How does a small protein hold on to a surface that mixes acidic side chains with greasy patches and an exposed strand edge? Charged groups must trade water for suitable partners, nonpolar groups must fit closely, and backbones must line up to share hydrogen bonds. Here the surface belongs to a bacterial DUF2442 domain-containing protein, and the binder is an 88-residue miniprotein. All structures and outcomes come from a prediction model, and real binding may differ.

Target: MREYYDEKIKDIVFVASEIICAKSVEPLENYRLLITFSNCEKKVYDALALLEKPNFAPLKNKAFFNTARVECGTVVWNDELDLCPEDLWEKSKTI

Starting binder: SLVPLSINQLRAAADRMKKGKDTFSMKFLLQLKDEGPDAVLKMARKNAKRLKRHAGYEDYDVSVSLTPVQVDGETHWILTITFTRKPQ

Structure prediction before any mutation:
Amino acid sequence: MREYYDEKIKDIVFVASEIICAKSVEPLENYRLLITFSNCEKKVYDALALLEKPNFAPLKNKAFFNTARVECGTVVWNDELDLCPEDLWEKSKTI
Amino acid sequence: SLVPLSINQLRAAADRMKKGKDTFSMKFLLQLKDEGPDAVLKMARKNAKRLKRHAGYEDYDVSVSLTPVQVDGETHWILTITFTRKPQ
């Protein structure tokens, strides 16, 4: 990520680099997700370990887990429950 | 299309600007090719909430604004994300 000082604003301004992010998601068995990324690669994300975290416990309901969708480059279940875009790419396994 | 701000990029900017302050802001230069400012603002609010949850800023309130700027005769936008520490 690049930064520069903007003389008109009198502050630091950042220029974000593009990232590989999710474009689509398909829920699989055993709390896994098949994710298609912005570079057209498909990877499998294993969400099982997340279920031990208190804020992710609602995903234990498989019907709810299966409502996963892509929003703003990542996997989302509701406004309070989503995944980090970098974690999807870094922690998913190539098929 | 709107490029999502990565959590790592947002965290790095927040850590750069925080410097022990209870209130700080980060500014990002964006190009809005086909997107309108209302759609970008909505998406930016979602991304700021993600930063708050995923980057360890849960004890802060967040606000987001867009300001137009001219760069070489083209309209660009400054996205400002402001964090204000919640009262204890």

The starting binder is the running best until a mutant beats it. We begin with P4M, L5M and R53H. Binder loop residues Pro4 and Leu5 respectively touch the target's Cys72 and graze its Ala16, while helical Arg53 pairs with its Asp82. Neither this mutant nor the running best is predicted to bind better. Met4 reaches target Cys21 and Pro85, Met5 stays peripheral, and His53 loses the salt bridge, so gains and losses may cancel.

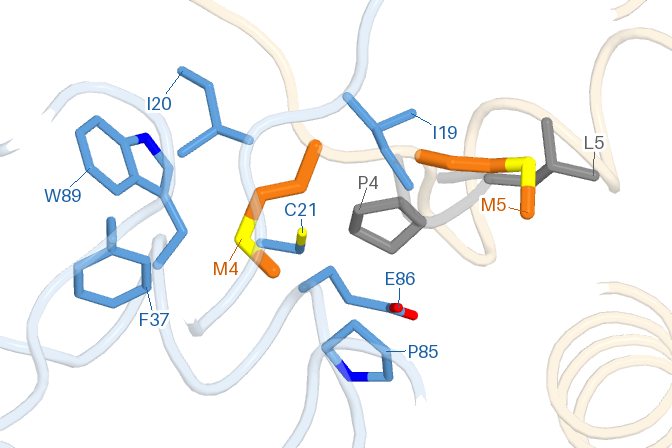
P4M and L5M near target Ile19, Cys21 and Pro85, with old side chains gray, new ones orange and target residues blue. These views use one predicted model apiece and draw its polar contacts as dashes; some don't hold up in repeat predictions, and the text doesn't count them.

Q9E alters a first-helix glutamine that touches the target's Met1 and hydrogen-bonds to its Ser17 backbone. The modelled grip is no tighter or looser. Glu9, similar in shape, keeps these contacts and adds a bond to Ser17, without evident benefit.

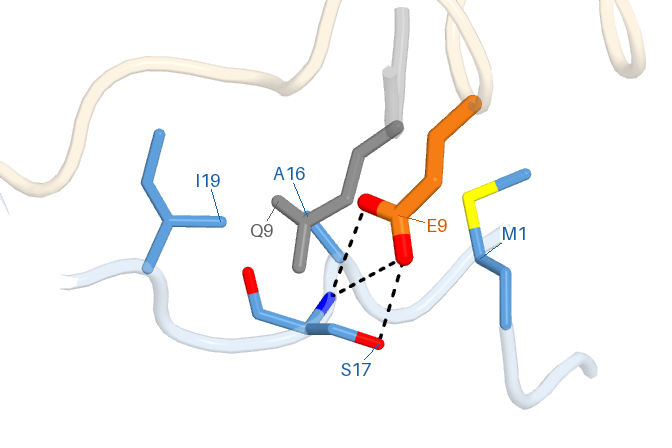
Q9E with target Met1, Ala16 and Ser17.

F28H replaces a ring on the binder's first strand that rests against target Phe14. Predicted affinity falls. His28 still meets Phe14, but binder Arg16 loses contact with it. A smaller, more polar ring probably covers this hydrophobic spot less well.

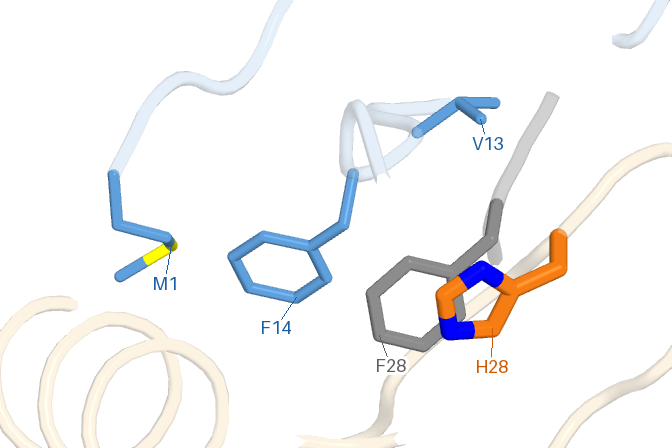
F28H with target Val13 and Phe14.

Next come A13Q, L29I and K46F. Binder Ala13 faces target Phe14, Leu29 bonds to that residue's backbone and touches Tyr4 and Val15, and second-helix Lys46 pairs with target Glu71. The combination is predicted to lower affinity. Gln13 reaches the target's Met1, Ile29 shifts to its Val13, and Phe46 lies against its Val76 and Asp82. Exchanging a salt bridge for a ring beside an acid may be costly, though no mutation is isolated.

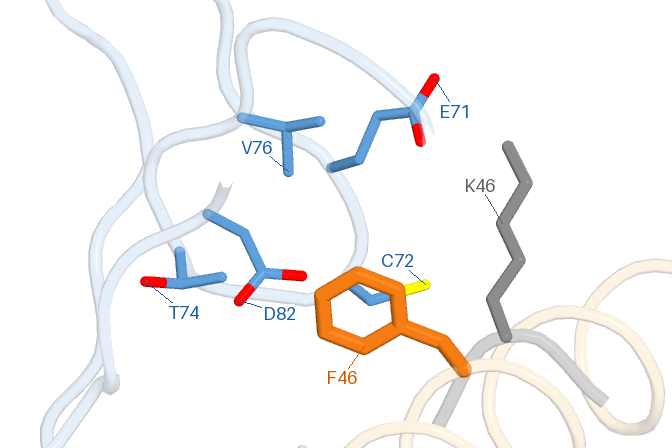
K46F with target Glu71, Val76 and Asp82.

V3K, R16Y and M17R change the binder's Val3, which has no lasting contact, and its first-helix Arg16 and Met17. Both touch target Phe14, with Arg16 also pairing with Glu3 and Met17 reaching Ile12. The running best is predicted to be by far the better binder. The mutant cannot be placed reliably, so its contacts are unknown. Putting a charge in Met17's greasy surroundings is one plausible cause.

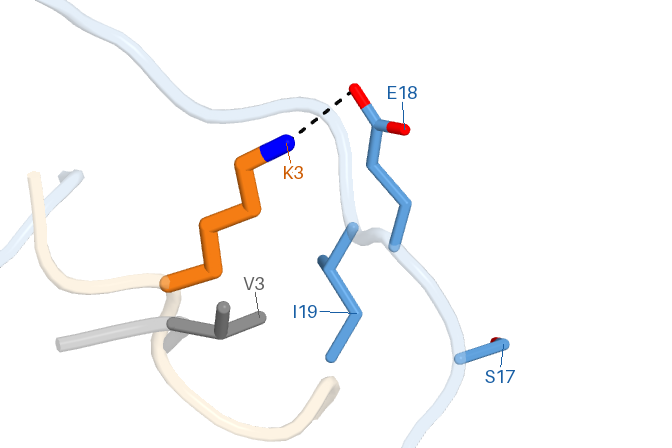
V3K with target Ser17, Glu18 and Ile19.

N8I changes a first-helix asparagine that lies against target Glu86 and bonds to it through the backbone. The computed grip stays about the same. Ile8 touches target Pro85 and Glu86. The hydrogen bonds to Glu86 from binder positions 6 and 8 disappear, but a new salt bridge from binder Arg11 may compensate.

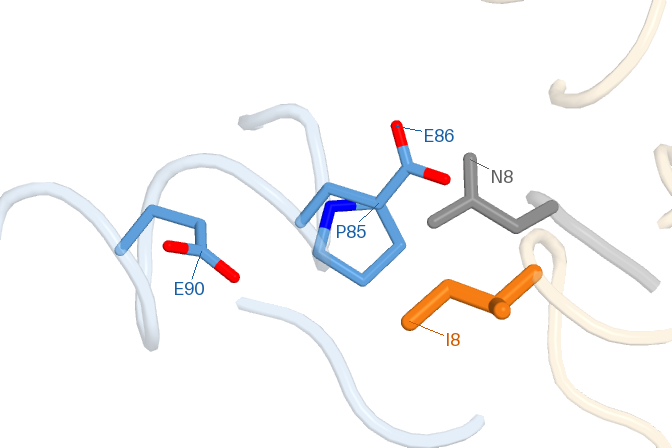
N8I with target Pro85 and Glu86.

A13K lengthens the small helical side chain facing target Phe14. Expected affinity drops. Lys13 touches the target's Met1 and Phe14, while binder Arg16 leaves Phe14 and Gln9 loses its bond to target Ser17. Both losses also accompany Gln13, suggesting that long side chains crowd this spot.

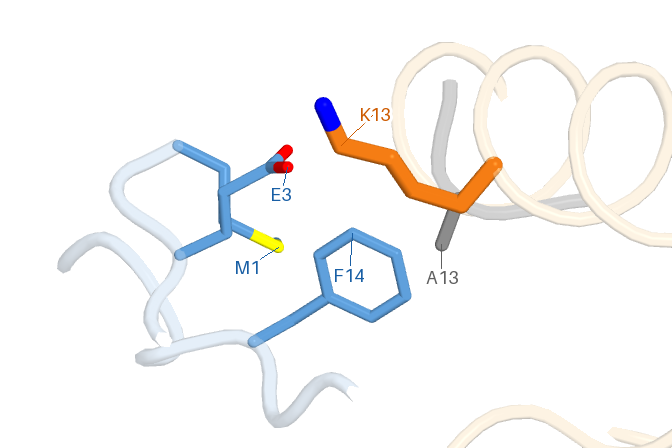
A13K with target Met1, Glu3 and Phe14.

I7Y, N8L and I78F alter binder Ile7 and Asn8, whose backbones bond to target Glu86, and third-strand Ile78, which touches target Ile9. The model marks the set as affinity-lowering. Tyr7 and Leu8 lean on Glu86, and Phe78 adds target Val13. The hydrogen bonds to Glu86 from binder positions 6 to 8 are lost, perhaps leaving that acid poorly satisfied.

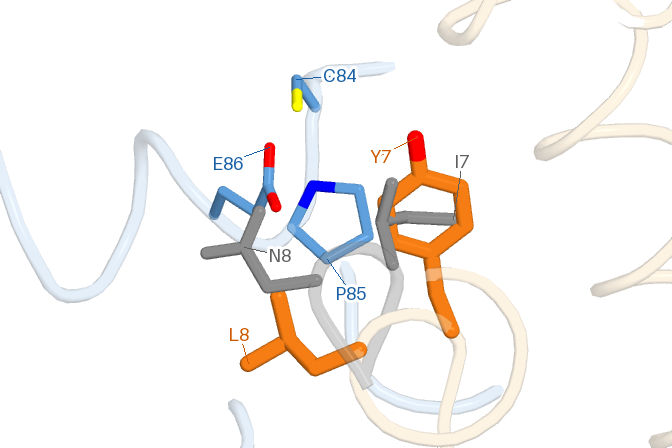
I7Y and N8L with target Cys84, Pro85 and Glu86.

F28S removes the binder's ring beside target Phe14. Of the two designs, the running best is the better predicted binder. Ser28 hydrogen-bonds to the Phe14 backbone, yet binder Arg16 again loses Phe14. Together with histidine, this suggests that position 28 needs hydrophobic bulk.

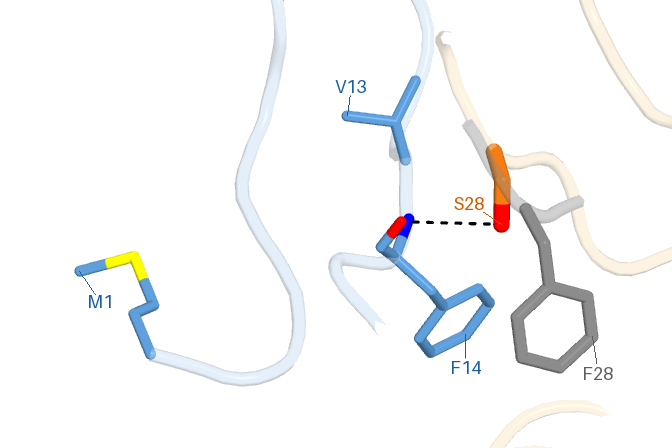
F28S with target Val13 and Phe14.

R16P, K27R and R50S each replace a salt-bridging binder residue. Arg16 pairs with target Glu3, first-strand Lys27 with Asp11, and second-helix Arg50 with Glu71 and Asp82. The predicted grip is essentially unchanged. Pro16 loses contact, Arg27 keeps its bridge, and Ser50 hydrogen-bonds to Asp82. Either the lost bridges contribute little, or a new backbone bond between binder Leu29 and target Ala16 offsets them.

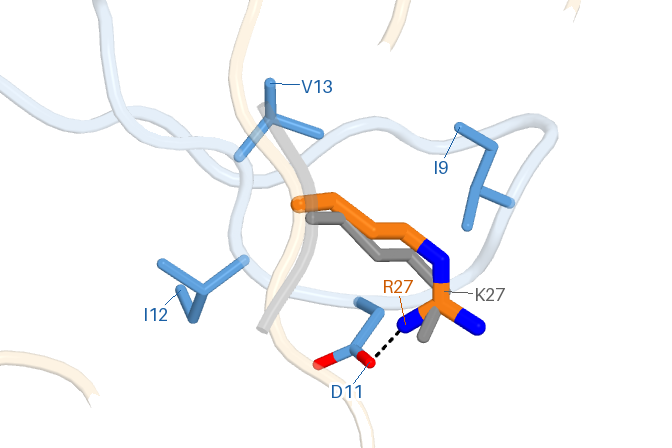
K27R with target Ile9, Asp11 and Val13.

H54W enlarges a binder loop residue that only brushes target Asp82 and Cys84. Computed affinity holds. Trp54 settles against Cys84, but this contact may be too peripheral to matter.

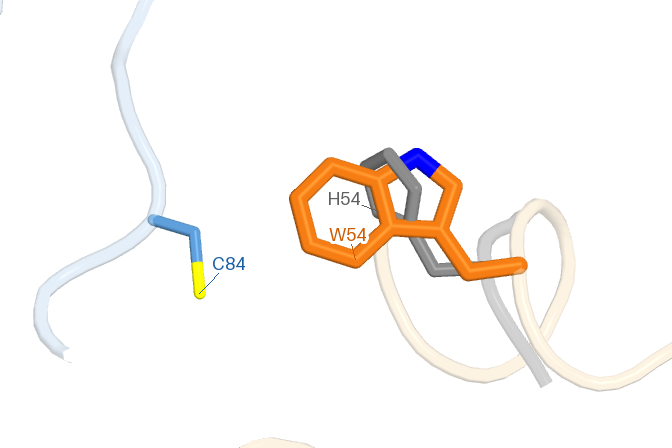
H54W with target Cys84.

P4Y, K27R and R50M revisit binder residues that meet the target's Cys72, Asp11, and Glu71 and Asp82, respectively. The mutant is predicted to preserve affinity. Tyr4 spreads across target Ile19, Cys21, Cys72 and Gly73, Arg27 keeps its bridge, and Met50 moves to target Cys84 and Pro85. Nonpolar contact may be standing in for lost charge pairing.

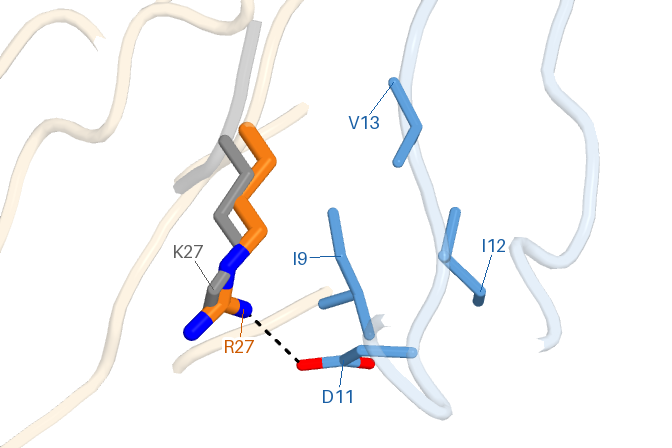
K27R with target Ile9, Asp11 and Ile12.

V3A, N8R and K46R change the binder's unengaged Val3, its Asn8 beside target Glu86, and its Lys46 paired with target Glu71. The mutant is the better predicted binder and becomes the running best, carrying all three forward. Ala3 makes only glancing contact. Arg8 keeps the backbone bond and reaches target Glu90, while Arg46 pairs with target Asp82 and touches Asp79. Binder Lys49 also gains a bridge to target Glu80. Arginine's long reach plausibly suits these clustered acids, although the credit cannot be divided.

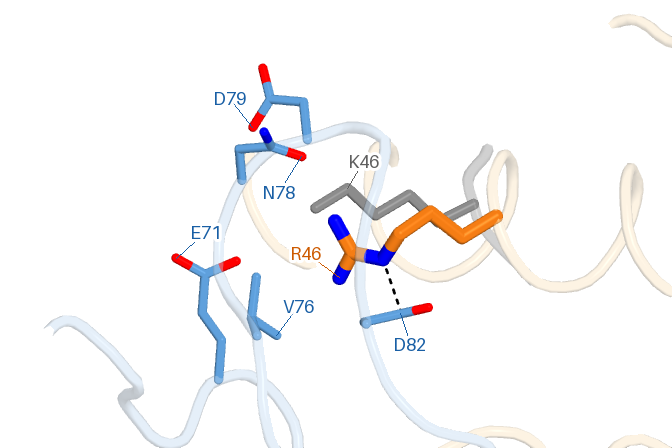
K46R with target Glu71, Asp79 and Asp82.

P4K replaces a binder proline that now nestles among the target's Ile19, Cys21, Cys72, Gly73 and Pro85. The modelled grip loosens. Lys4 leaves that patch and merely skims target Ala16 and Ser17, and binder Glu35 loses its hold on Cys72. Methionine and tyrosine are tolerated in earlier combinations, so charge is a likelier problem than size.

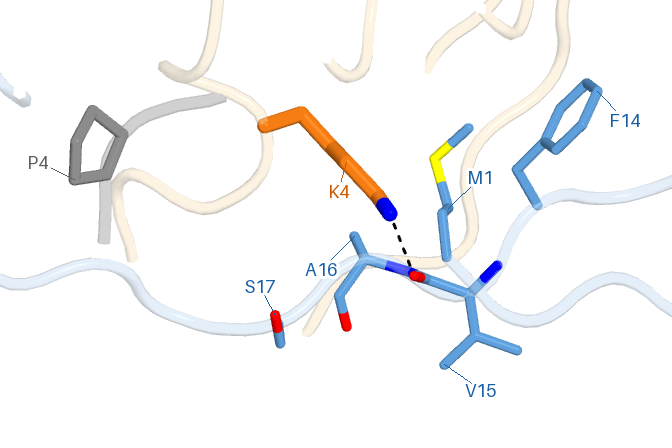
P4K with target Ala16 and Ser17.

L2M changes a residue near the binder's N-terminus that grazes target Cys72 and Gly73. Predicted affinity rises, and Met2 joins the running best. It remains just as peripheral, so its own contacts do not explain the gain. Elsewhere, binder Arg8 gains a salt bridge to target Glu86.

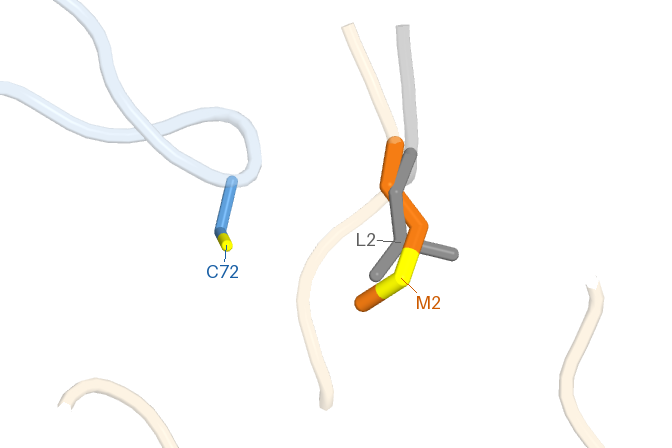
L2M with target Cys72.

Next are I7Y, L29M and R50K. Binder Ile7 bonds through its backbone to target Glu86, Leu29 touches target Tyr4 and bonds to the Phe14 backbone, and Arg50 pairs with target Asp82 and touches Cys84. The set is predicted to enhance affinity, and all three enter the running best. Tyr7 has no lasting contact, Met29 keeps only the backbone bond, and Lys50 only the bridge. These contacts explain little, but a shift in the binder's N-terminal loop may help: Met2 meets target Glu18, and Ala3 takes over Ile19 and Cys21 from Pro4.

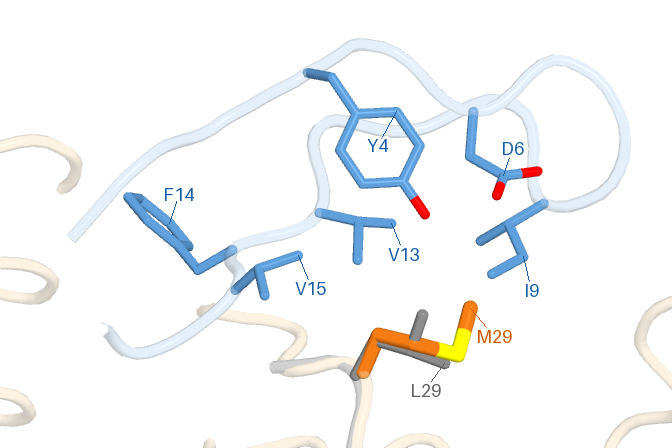
L29M with target Tyr4, Phe14 and Val15.

S1R, Q9Y and A39T alter binder Ser1, loosely beside target Cys21 and Lys23; Gln9, bonded to the target's Ser17 backbone; and second-helix Ala39, just within reach of target Cys72. The running best is predicted to bind far better. Arg1 lies against Lys23, Tyr9 bonds to the target backbone at Val15 and Ala16, and Thr39 touches target Glu71. Binder Met2 and Ala3 lose their recent contacts. Repulsion at Lys23 or crowding by the ring could contribute.

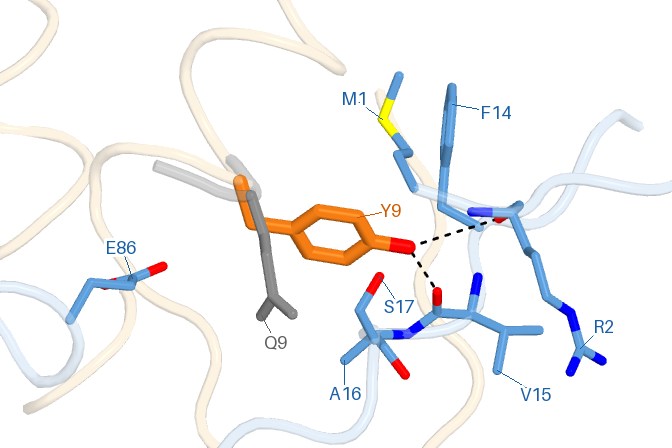
Q9Y with target Met1, Val15 and Ala16.

P4Q, V40P and R46N change binder Pro4, which touches target Cys72; Val40, which grazes it; and Arg46, which spans target Val76, Asp79 and Asp82. The expected grip is looser. Gln4 bonds to the Cys72 backbone and Pro40 stays marginal, while Asn46 scarcely reaches Asp79. The lost Asp82 bridge is a likely cost, and proline may also strain the second helix.

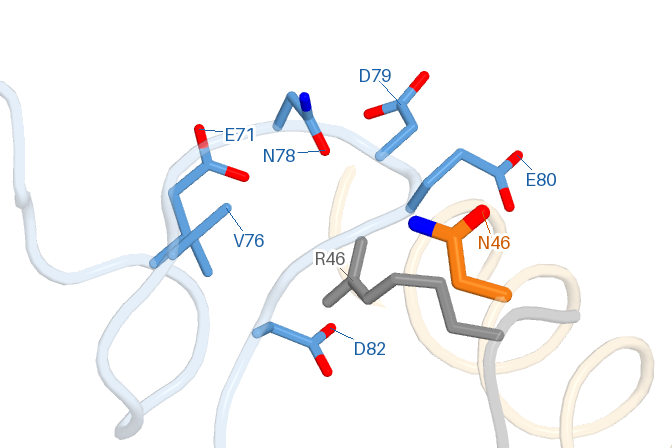
R46N with target Val76, Asp79 and Asp82.

S6I, K49Y and I78V replace binder Ser6, which touches target Pro85 and hydrogen-bonds to Glu86; Lys49, paired with target Glu80; and Ile78, against target Ile9. Predicted affinity falls sharply. Ile6 keeps only Pro85, Tyr49 disengages, and Val78 retains Ile9. Removing polar partners from both acids may be responsible, along with renewed loss of the contacts made by binder Met2 and Ala3.

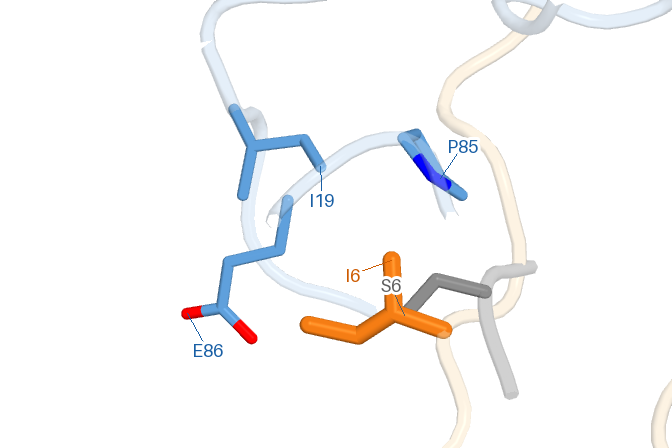
S6I with target Ile19, Pro85 and Glu86.

The best design overall carries L2M, V3A, I7Y, N8R, L29M, K46R and R50K. It has a confidently modelled interface and is predicted to bind far better than the starting binder.

Final binder: SMAPLSYRQLRAAADRMKKGKDTFSMKFMLQLKDEGPDAVLKMARRNAKKLKRHAGYEDYDVSVSLTPVQVDGETHWILTITFTRKPQ

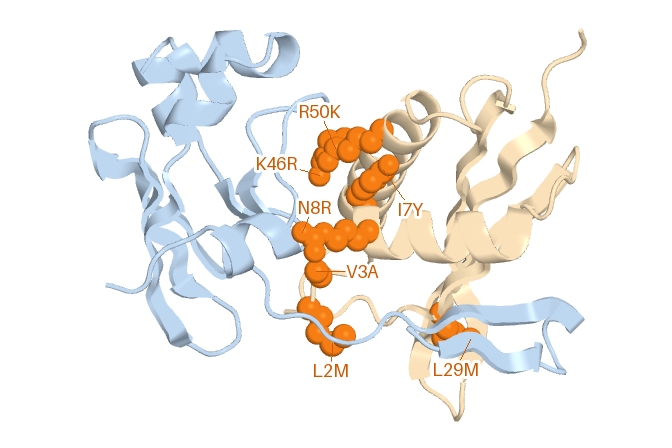
The final complex, with the target pale blue, the binder pale orange and side chains that differ from the start as orange spheres.

The predictions favor a binder that pairs its strand, at positions 27 and 29, with the backbone of target Phe14 and surrounds that ring with nonpolar side chains. The clearest preferences are phenylalanine at binder position 28 and a small residue at 13, with Met17 completing the patch. Polar replacements at 28 and long side chains at 13 are disfavored. Near the target's Ile19, Cys21 and Cys72, the favored binder loop has Met2, Ala3 and Pro4, and lysine at position 4 is best avoided.

Against the target's acids, the predictions favor binder Arg8 toward Asp87 and Glu90, Ser6 toward Glu86, Arg46 toward Asp82, Lys49 toward Glu80, and lysine or arginine at 27 toward Asp11. Most of this evidence comes from combined mutations, so individual contributions remain uncertain. Charge appears less critical at binder positions 16, 50 and 53. Extra contact alone, as with tryptophan at 54, brings no predicted gain, and bulk that displaces neighboring interactions tends to cost predicted affinity.